Side-chain edits in a nanobody against a FimD/PapC C-terminal domain-containing protein

The starting design is a 119-residue nanobody (VHH) modeled on a FimD/PapC C-terminal domain-containing protein from Enterobacteriaceae. All structures and binding effects are computed, and none has been tested by experiment.

Target, possibly a single domain of the protein: MADFNTRVGRRVLMTLLYRGLPVPFGAEAKLKEGGSGIVGDDGQVYLTGVPEEGEISVAWSGAKQCTVHYHLAEQPEGASIIMQEEECH

Starting nanobody: QVQLVESGGGLVQAGGSLRLSCAASGIISGIAFSGWYRQAPGKERELVAGIILEIDKPYYADSVKGRFTISRDNAKNTVYLQMNSLKPEDTAVYYCAAYPGIGYEGSYWGQGTQVTVSS

The two are predicted to dock like this:
Amino acid sequence: MADFNTRVGRRVLMTLLYRGLPVPFGAEAKLKEGGSGIVGDDGQVYLTGVPEEGEISVAWSGAKQCTVHYHLAEQPEGASIIMQEEECH
Amino acid sequence: QVQLVESGGGLVQAGGSLRLSCAASGIISGIAFSGWYRQAPGKERELVAGIILEIDKPYYADSVKGRFTISRDNAKNTVYLQMNSLKPEDTAVYYCAAYPGIGYEGSYWGQGTQVTVSS
Repeated sequence: MADFNTRVGRRVLMTLLYRGLPVPFGAEAKLKEGGSGIVGDDGQVYLTGVPEEGEISVAWSGAKQCTVHYHLAEQPEGASIIMQEEECH
Repeated sequence: QVQLVESGGGLVQAGGSLRLSCAASGIISGIAFSGWYRQAPGKERELVAGIILEIDKPYYADSVKGRFTISRDNAKNTVYLQMNSLKPEDTAVYYCAAYPGIGYEGSYWGQGTQVTVSS
């Protein structure tokens, strides 16, 4: 078993809301640990290797940005993708 | 190292079609998203279409919905953008991009391919 730096990263489809509205299409969401996702329709962004809790920086045009502080909901073992709504402040 | 090479741009009359290709060379691992951006003179670069590779989920800017289709061929490490019903406002340099998942930094970009739509 190889577990030198085992990180059970989750696959997450987050819905990001800013002031109650979806984060705009094309916004870039960056995990503090590295890696990025691009926001698509309805504020949705797909991220992989996501820690159980952490911080996501989100930015889009017009110098707008916000930060998500998240804690992933517990999922049964074998769950494929976590779907979770987050406020971006 | 990953290199992205776009092709398929050119001059086309309004109403015409073009198919852009983005071929990746080198080792591609950890890529969560691939997409096409465009930049017209004097404008900011904008996302046109993207695809979440692991789940094969595409999404599109409102300005191109119903006209553009993103797809991929994993065997050829290639992402495509089929552009139909082209309009003069689609004129831009189109860039292919790839964004890695967690544990990787930055993004990979092609050099761009010019698309010019004449009226």

Numbering is sequential along each chain and follows no antibody scheme. The nanobody lies mostly against the target's strands. In CDR2, I52 and E54 rest on target Y46, and Y59 lies near target F25, which framework L47 and A61 also touch. Framework K65 forms a salt bridge with target D41. F33 of CDR1 and Y99 of CDR3 meet target I38, and further along CDR3, I102 reaches target L31 while Y104 makes a backbone hydrogen bond with target G35. Each variant is compared with its parent, the best design up to that point.

Variant 1. Y59W/E105R has no appreciable predicted effect on binding. W59 keeps the tyrosine's contacts with target F25, G40 and D41 and also reaches V39 and Q44. CDR3 residue 105 only grazes target G34 with either charge. The site appears to accept a larger aromatic ring, but the pair is not kept.

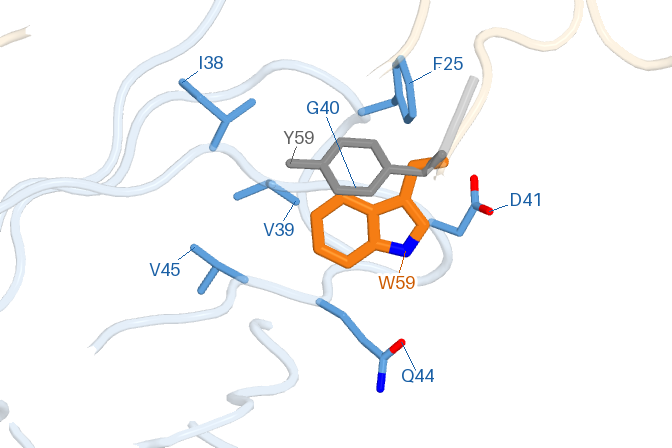
Y59W beside target F25, V39, G40, D41 and Q44, with the old side chain gray, the new one orange and target residues blue. Dashes in these pictures mark polar contacts in a single prediction; the description keeps to bonds found in a majority of the models.

Variant 2. The modeled grip of Y59H/Y99K on the target loosens sharply. No reliable binding pose emerges, so the new contacts cannot be read. Replacing the tyrosines that cover target F25 and I38 with a smaller polar ring and a charged chain may remove needed nonpolar surface, though the two effects cannot be separated.

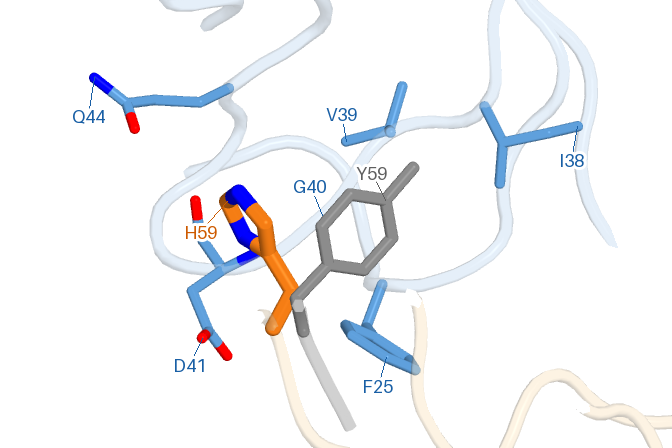
Y59H with target F25, I38, G40 and D41.

Variant 3. Following P100D, the complex is predicted to be about equally stable. The CDR3 proline only brushes target G35 and S36, and the aspartate only S36, suggesting that this side chain matters little. The parent is retained.

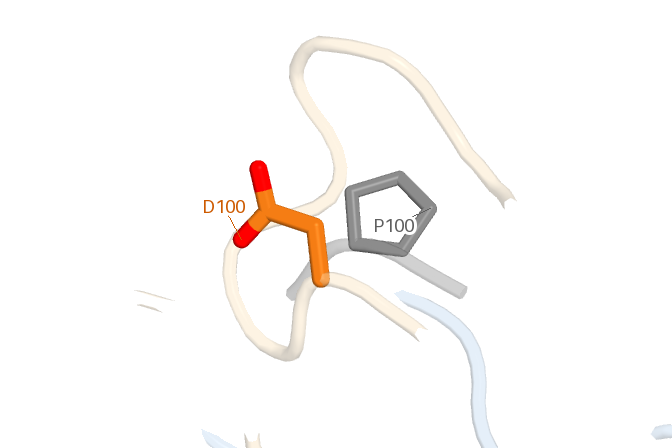
P100D, with no target residue near enough to be drawn.

Variant 4. E105Q is neutral for predicted binding and is not kept. The glutamate's faint touch on target G34 gives way to no lasting contact. As in variant 1, charge at this peripheral position seems unimportant.

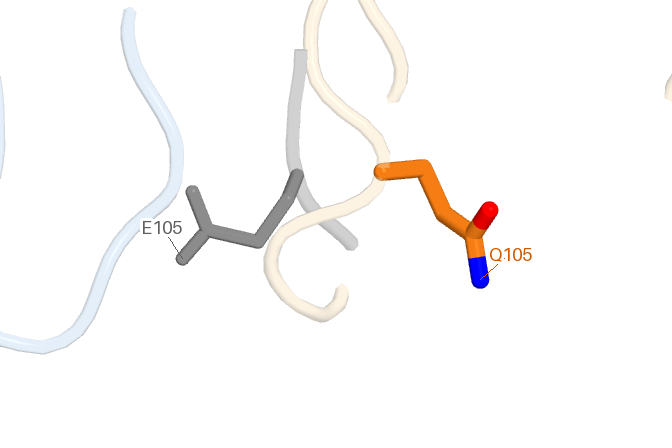
E105Q, with the old binder overlaid on the new pose and no target residue close enough to show.

Variant 5. With F33Y/Y59R, the predicted grip is much weaker, and the model again finds no dependable pose. The edits add a hydroxyl to the ring on target I38 and replace the ring on target F25 with a flexible cation. Either could be responsible, and any attraction of R59 to target D41 is evidently not enough.

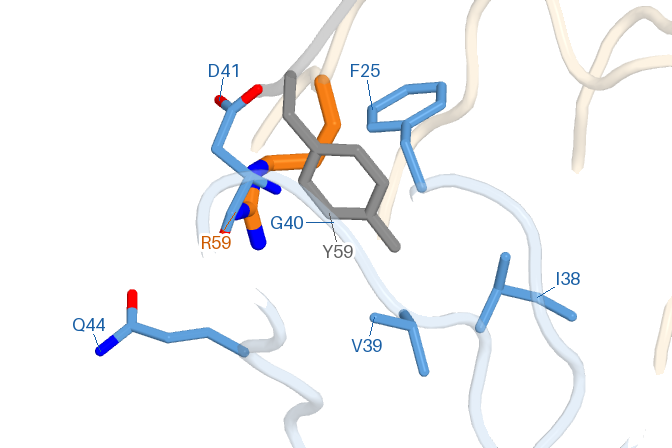
Y59R with target F25, I38, G40 and D41.

Variant 6. Following Y99L/I102Y, the modeled complex is about as stable as the parent's, which stays in place. L99 still contacts target I38. Y102 keeps the isoleucine's contacts with target L31 and G49, loses T48, and adds E33 and P51, while binder D62 comes close to the like-charged target D41. The result could reflect two neutral edits or opposing effects.

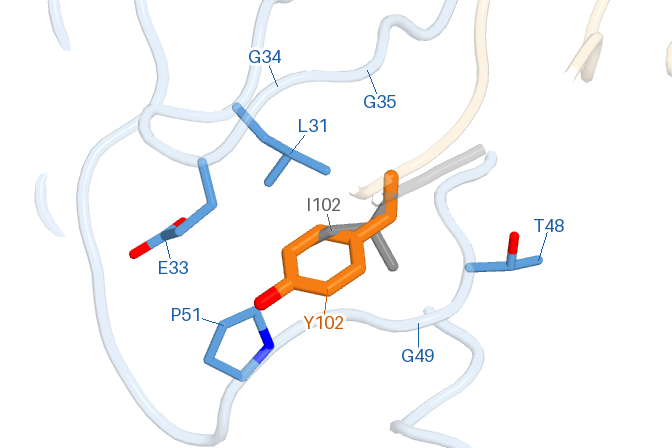
I102Y among target L31, E33, T48, G49 and P51.

Variant 7. Y99L alone is unfavorable for predicted binding. Both side chains contact target I38, so the contacts do not explain the loss, although a broad ring may cover the strand better than leucine. The result suggests that I102Y offsets this cost in variant 6.

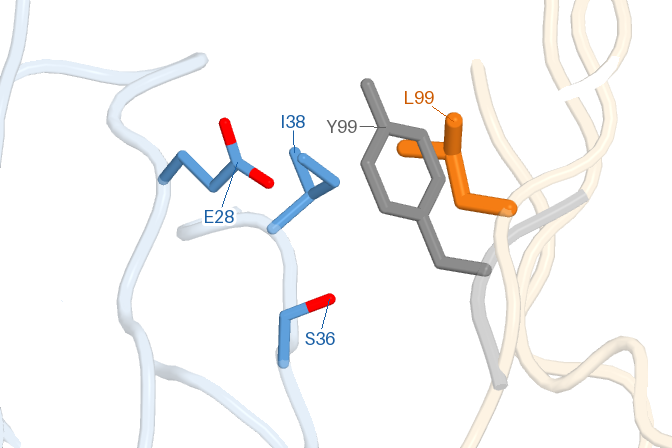
Y99L near target E28, S36 and I38.

Variant 8. The computed grip of A32P neither tightens nor loosens. The CDR1 alanine has no persistent contact, whereas proline reaches target Y46. The added contact brings no clear gain, and the edit is dropped.

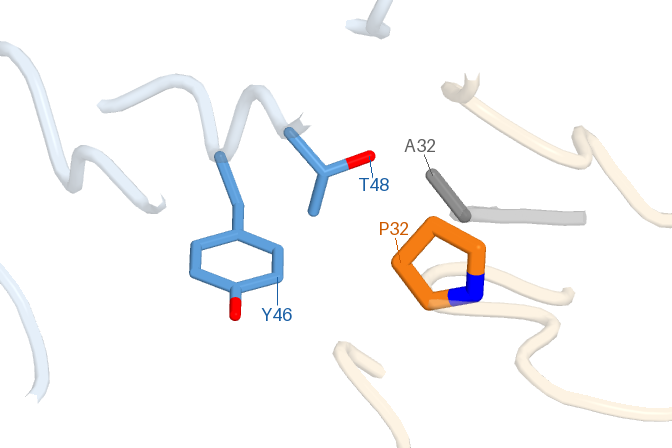
A32P beside target Y46 and T48.

Variant 9. Following E54L, the complex is predicted to be less stable. Glutamate forms a salt bridge with target R11 and a hydrogen bond with target Y46. Leucine lies against both residues but can make neither bond, which points to the carboxylate as the valuable feature.

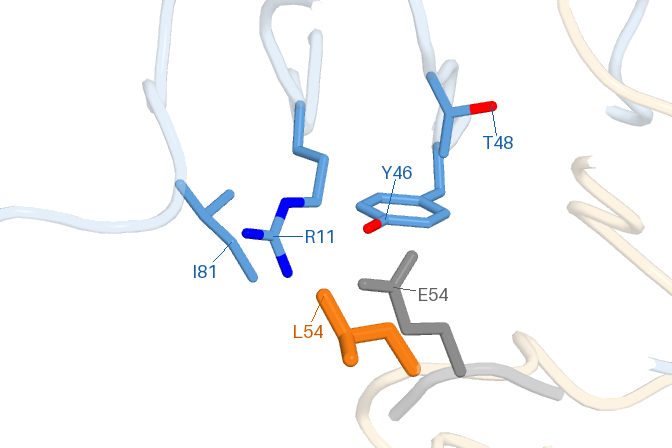
E54L with target R11, Y46, T48 and I81.

Variant 10. E54D/K57L is favorable for predicted binding and becomes the parent. D54 preserves the salt bridge to target R11 and the hydrogen bond and packing with target Y46. In CDR2, K57 only skims target Q44, and L57 has no regular contact. Binder D62 again approaches target D41. The shorter acid may hold the same bonds with less flexibility, but neither edit is tested alone, so the gain belongs to the pair.

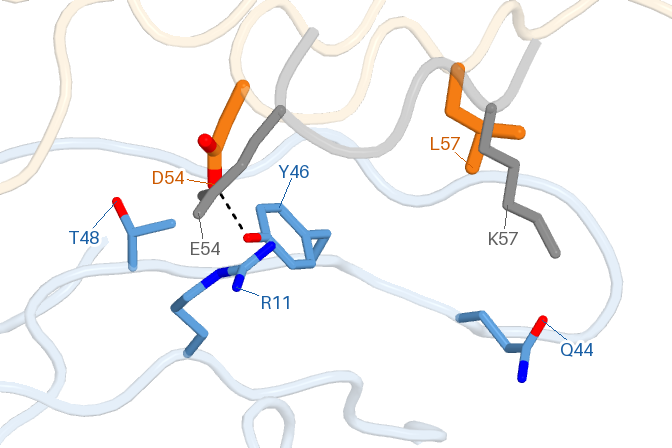
E54D/K57L with target R11, Q44, Y46 and T48.

Variant 11. With I55V, the modeled grip is essentially unchanged. This CDR2 residue rests on target Y46 before and after, so the extra carbon of isoleucine seems dispensable. The parent keeps I55.

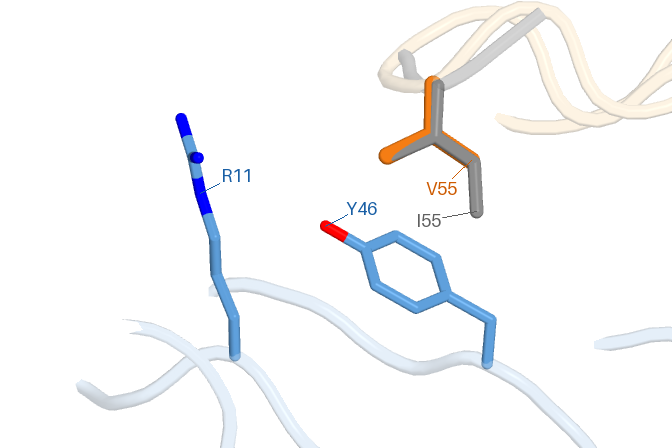
I55V beside target R11 and Y46.

Variant 12. Following I52V, the predicted complex is more stable, and the edit is carried forward. Valine packs against target Y46 just as isoleucine does, leaving the gain unexplained by contacts. The smaller branched side chain may simply fit better beside the ring.

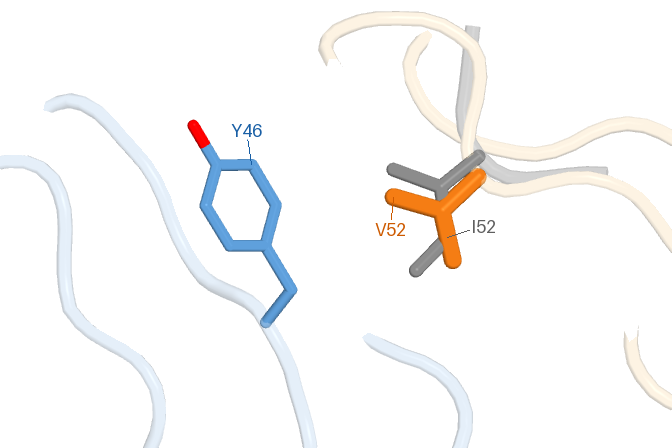
I52V against target Y46.

Variant 13. F33Y/G103A is strongly unfavorable in the prediction. Y33 stays on target I38, and the light contact of CDR3 residue 103 shifts from target E33 and G34 to G34 and G35. Elsewhere, binder Y59 loses target V39, binder Y99 loses target E28, and binder D62 moves away from target D41. The hydroxyl may be poorly accommodated, or alanine may distort a loop that needs glycine. F33Y appears in two heavy predicted losses but is never isolated.

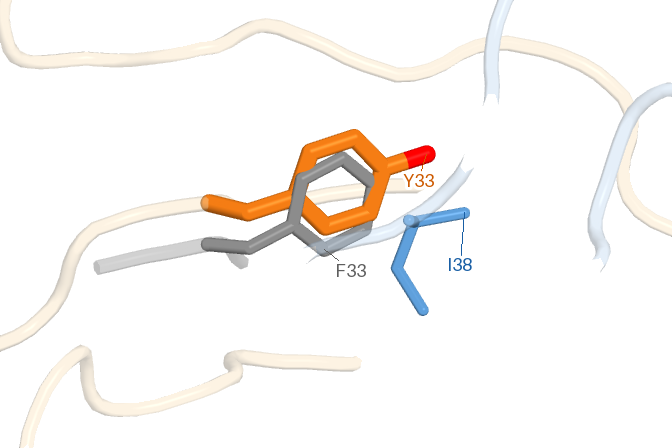
F33Y against target I38.

Variant 14. The predicted grip of I102Y tightens, and this variant becomes the parent. In the preceding parent, isoleucine contacts target L31, E33 and G49. Tyrosine keeps these and extends to V50 and P51, while binder G103 gains a backbone hydrogen bond with target G34. The ring plausibly fills this largely nonpolar patch and steadies CDR3, consistent with the compensation inferred from variants 6 and 7.

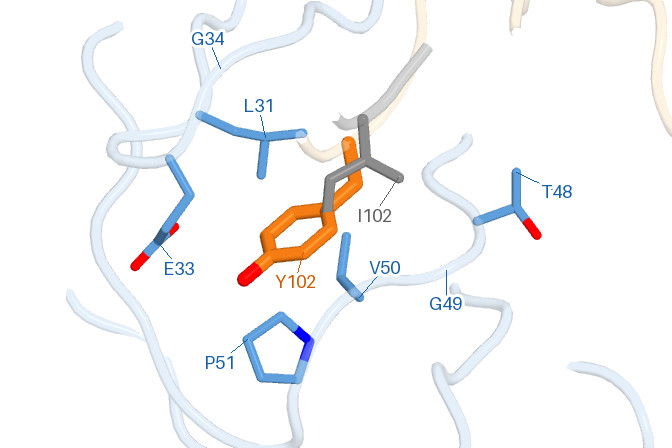
I102Y with target L31, E33, G49, V50 and P51.

Variant 15. Following Y99L in this new parent, the modeled complex is less stable. Y99 spans target E28, S36 and I38, whereas leucine reaches only I38. A new hydrogen bond from framework E44 to the backbone of target G62 does not make up the difference. The tyrosine's greater reach is the likely advantage, and it is retained.

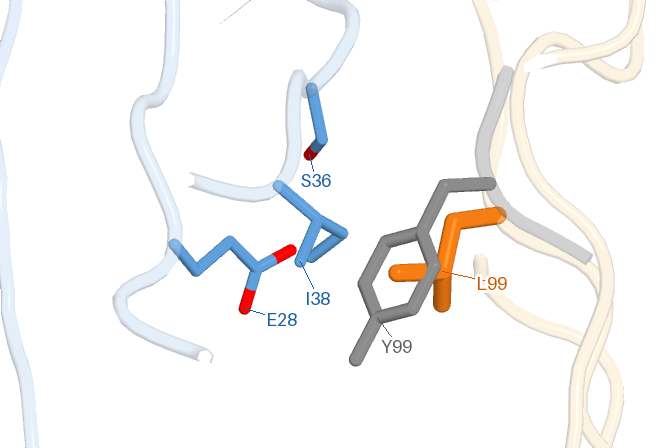
Y99L with target E28, S36 and I38.

Variant 16. Y102N is unfavorable for predicted binding and is discarded. Asparagine leaves the patch around target L31 and P51 and merely brushes target G34, G35 and S36. Binder G101 gains a backbone hydrogen bond with target S36, but binder Y59 loses its packing on target I38 and V39 and its hydrogen bond to the I38 backbone. A small polar side chain apparently cannot anchor the loop, and the disturbance reaches CDR2.

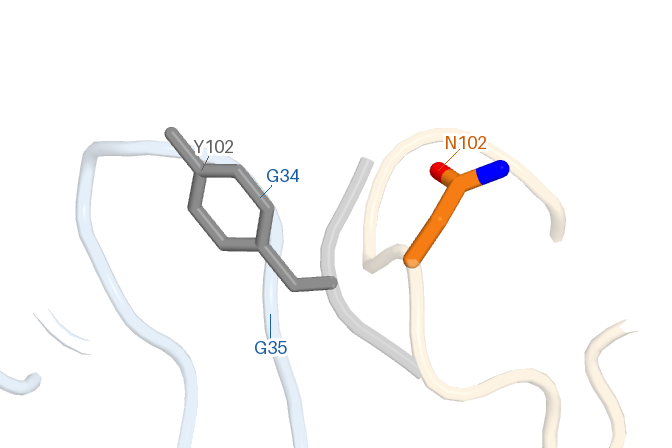
Y102N near target G34 and G35, with the old binder overlaid on the new pose.

The best design overall is variant 14, carrying I52V/E54D/K57L/I102Y. Its interface is modeled with confidence, and its predicted binding is far better than that of the starting design.

Final nanobody: QVQLVESGGGLVQAGGSLRLSCAASGIISGIAFSGWYRQAPGKERELVAGIVLDIDLPYYADSVKGRFTISRDNAKNTVYLQMNSLKPEDTAVYYCAAYPGYGYEGSYWGQGTQVTVSS

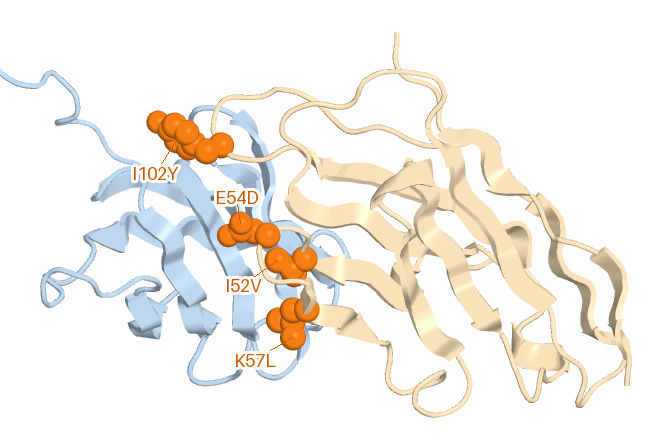
The final complex, with the target pale blue, the binder pale orange and side chains that differ from the start as orange spheres.

Against this target, the predictions favor an acid at binder position 54 to engage target R11 and Y46, with small aliphatic residues beside Y46: valine at 52 and either isoleucine or valine at 55. They favor tyrosine at 102 over the target's L31 to P51 patch, tyrosine at 99 across target E28, S36 and I38, and a large aromatic at 59 on target F25. Binder P100, G103 and Y104 make backbone hydrogen bonds with the target's G34 to S36 stretch, and the framework supplies L47 and A61 on target F25 and K65 opposite target D41.

The predictions disfavor leucine at 54 or 99 and asparagine at 102. Histidine or arginine at 59, lysine at 99, tyrosine at 33 and alanine at 103 also warrant caution, although each is seen only in a paired edit. The substitutions tried at 32, 100 and 105 offer no predicted gain.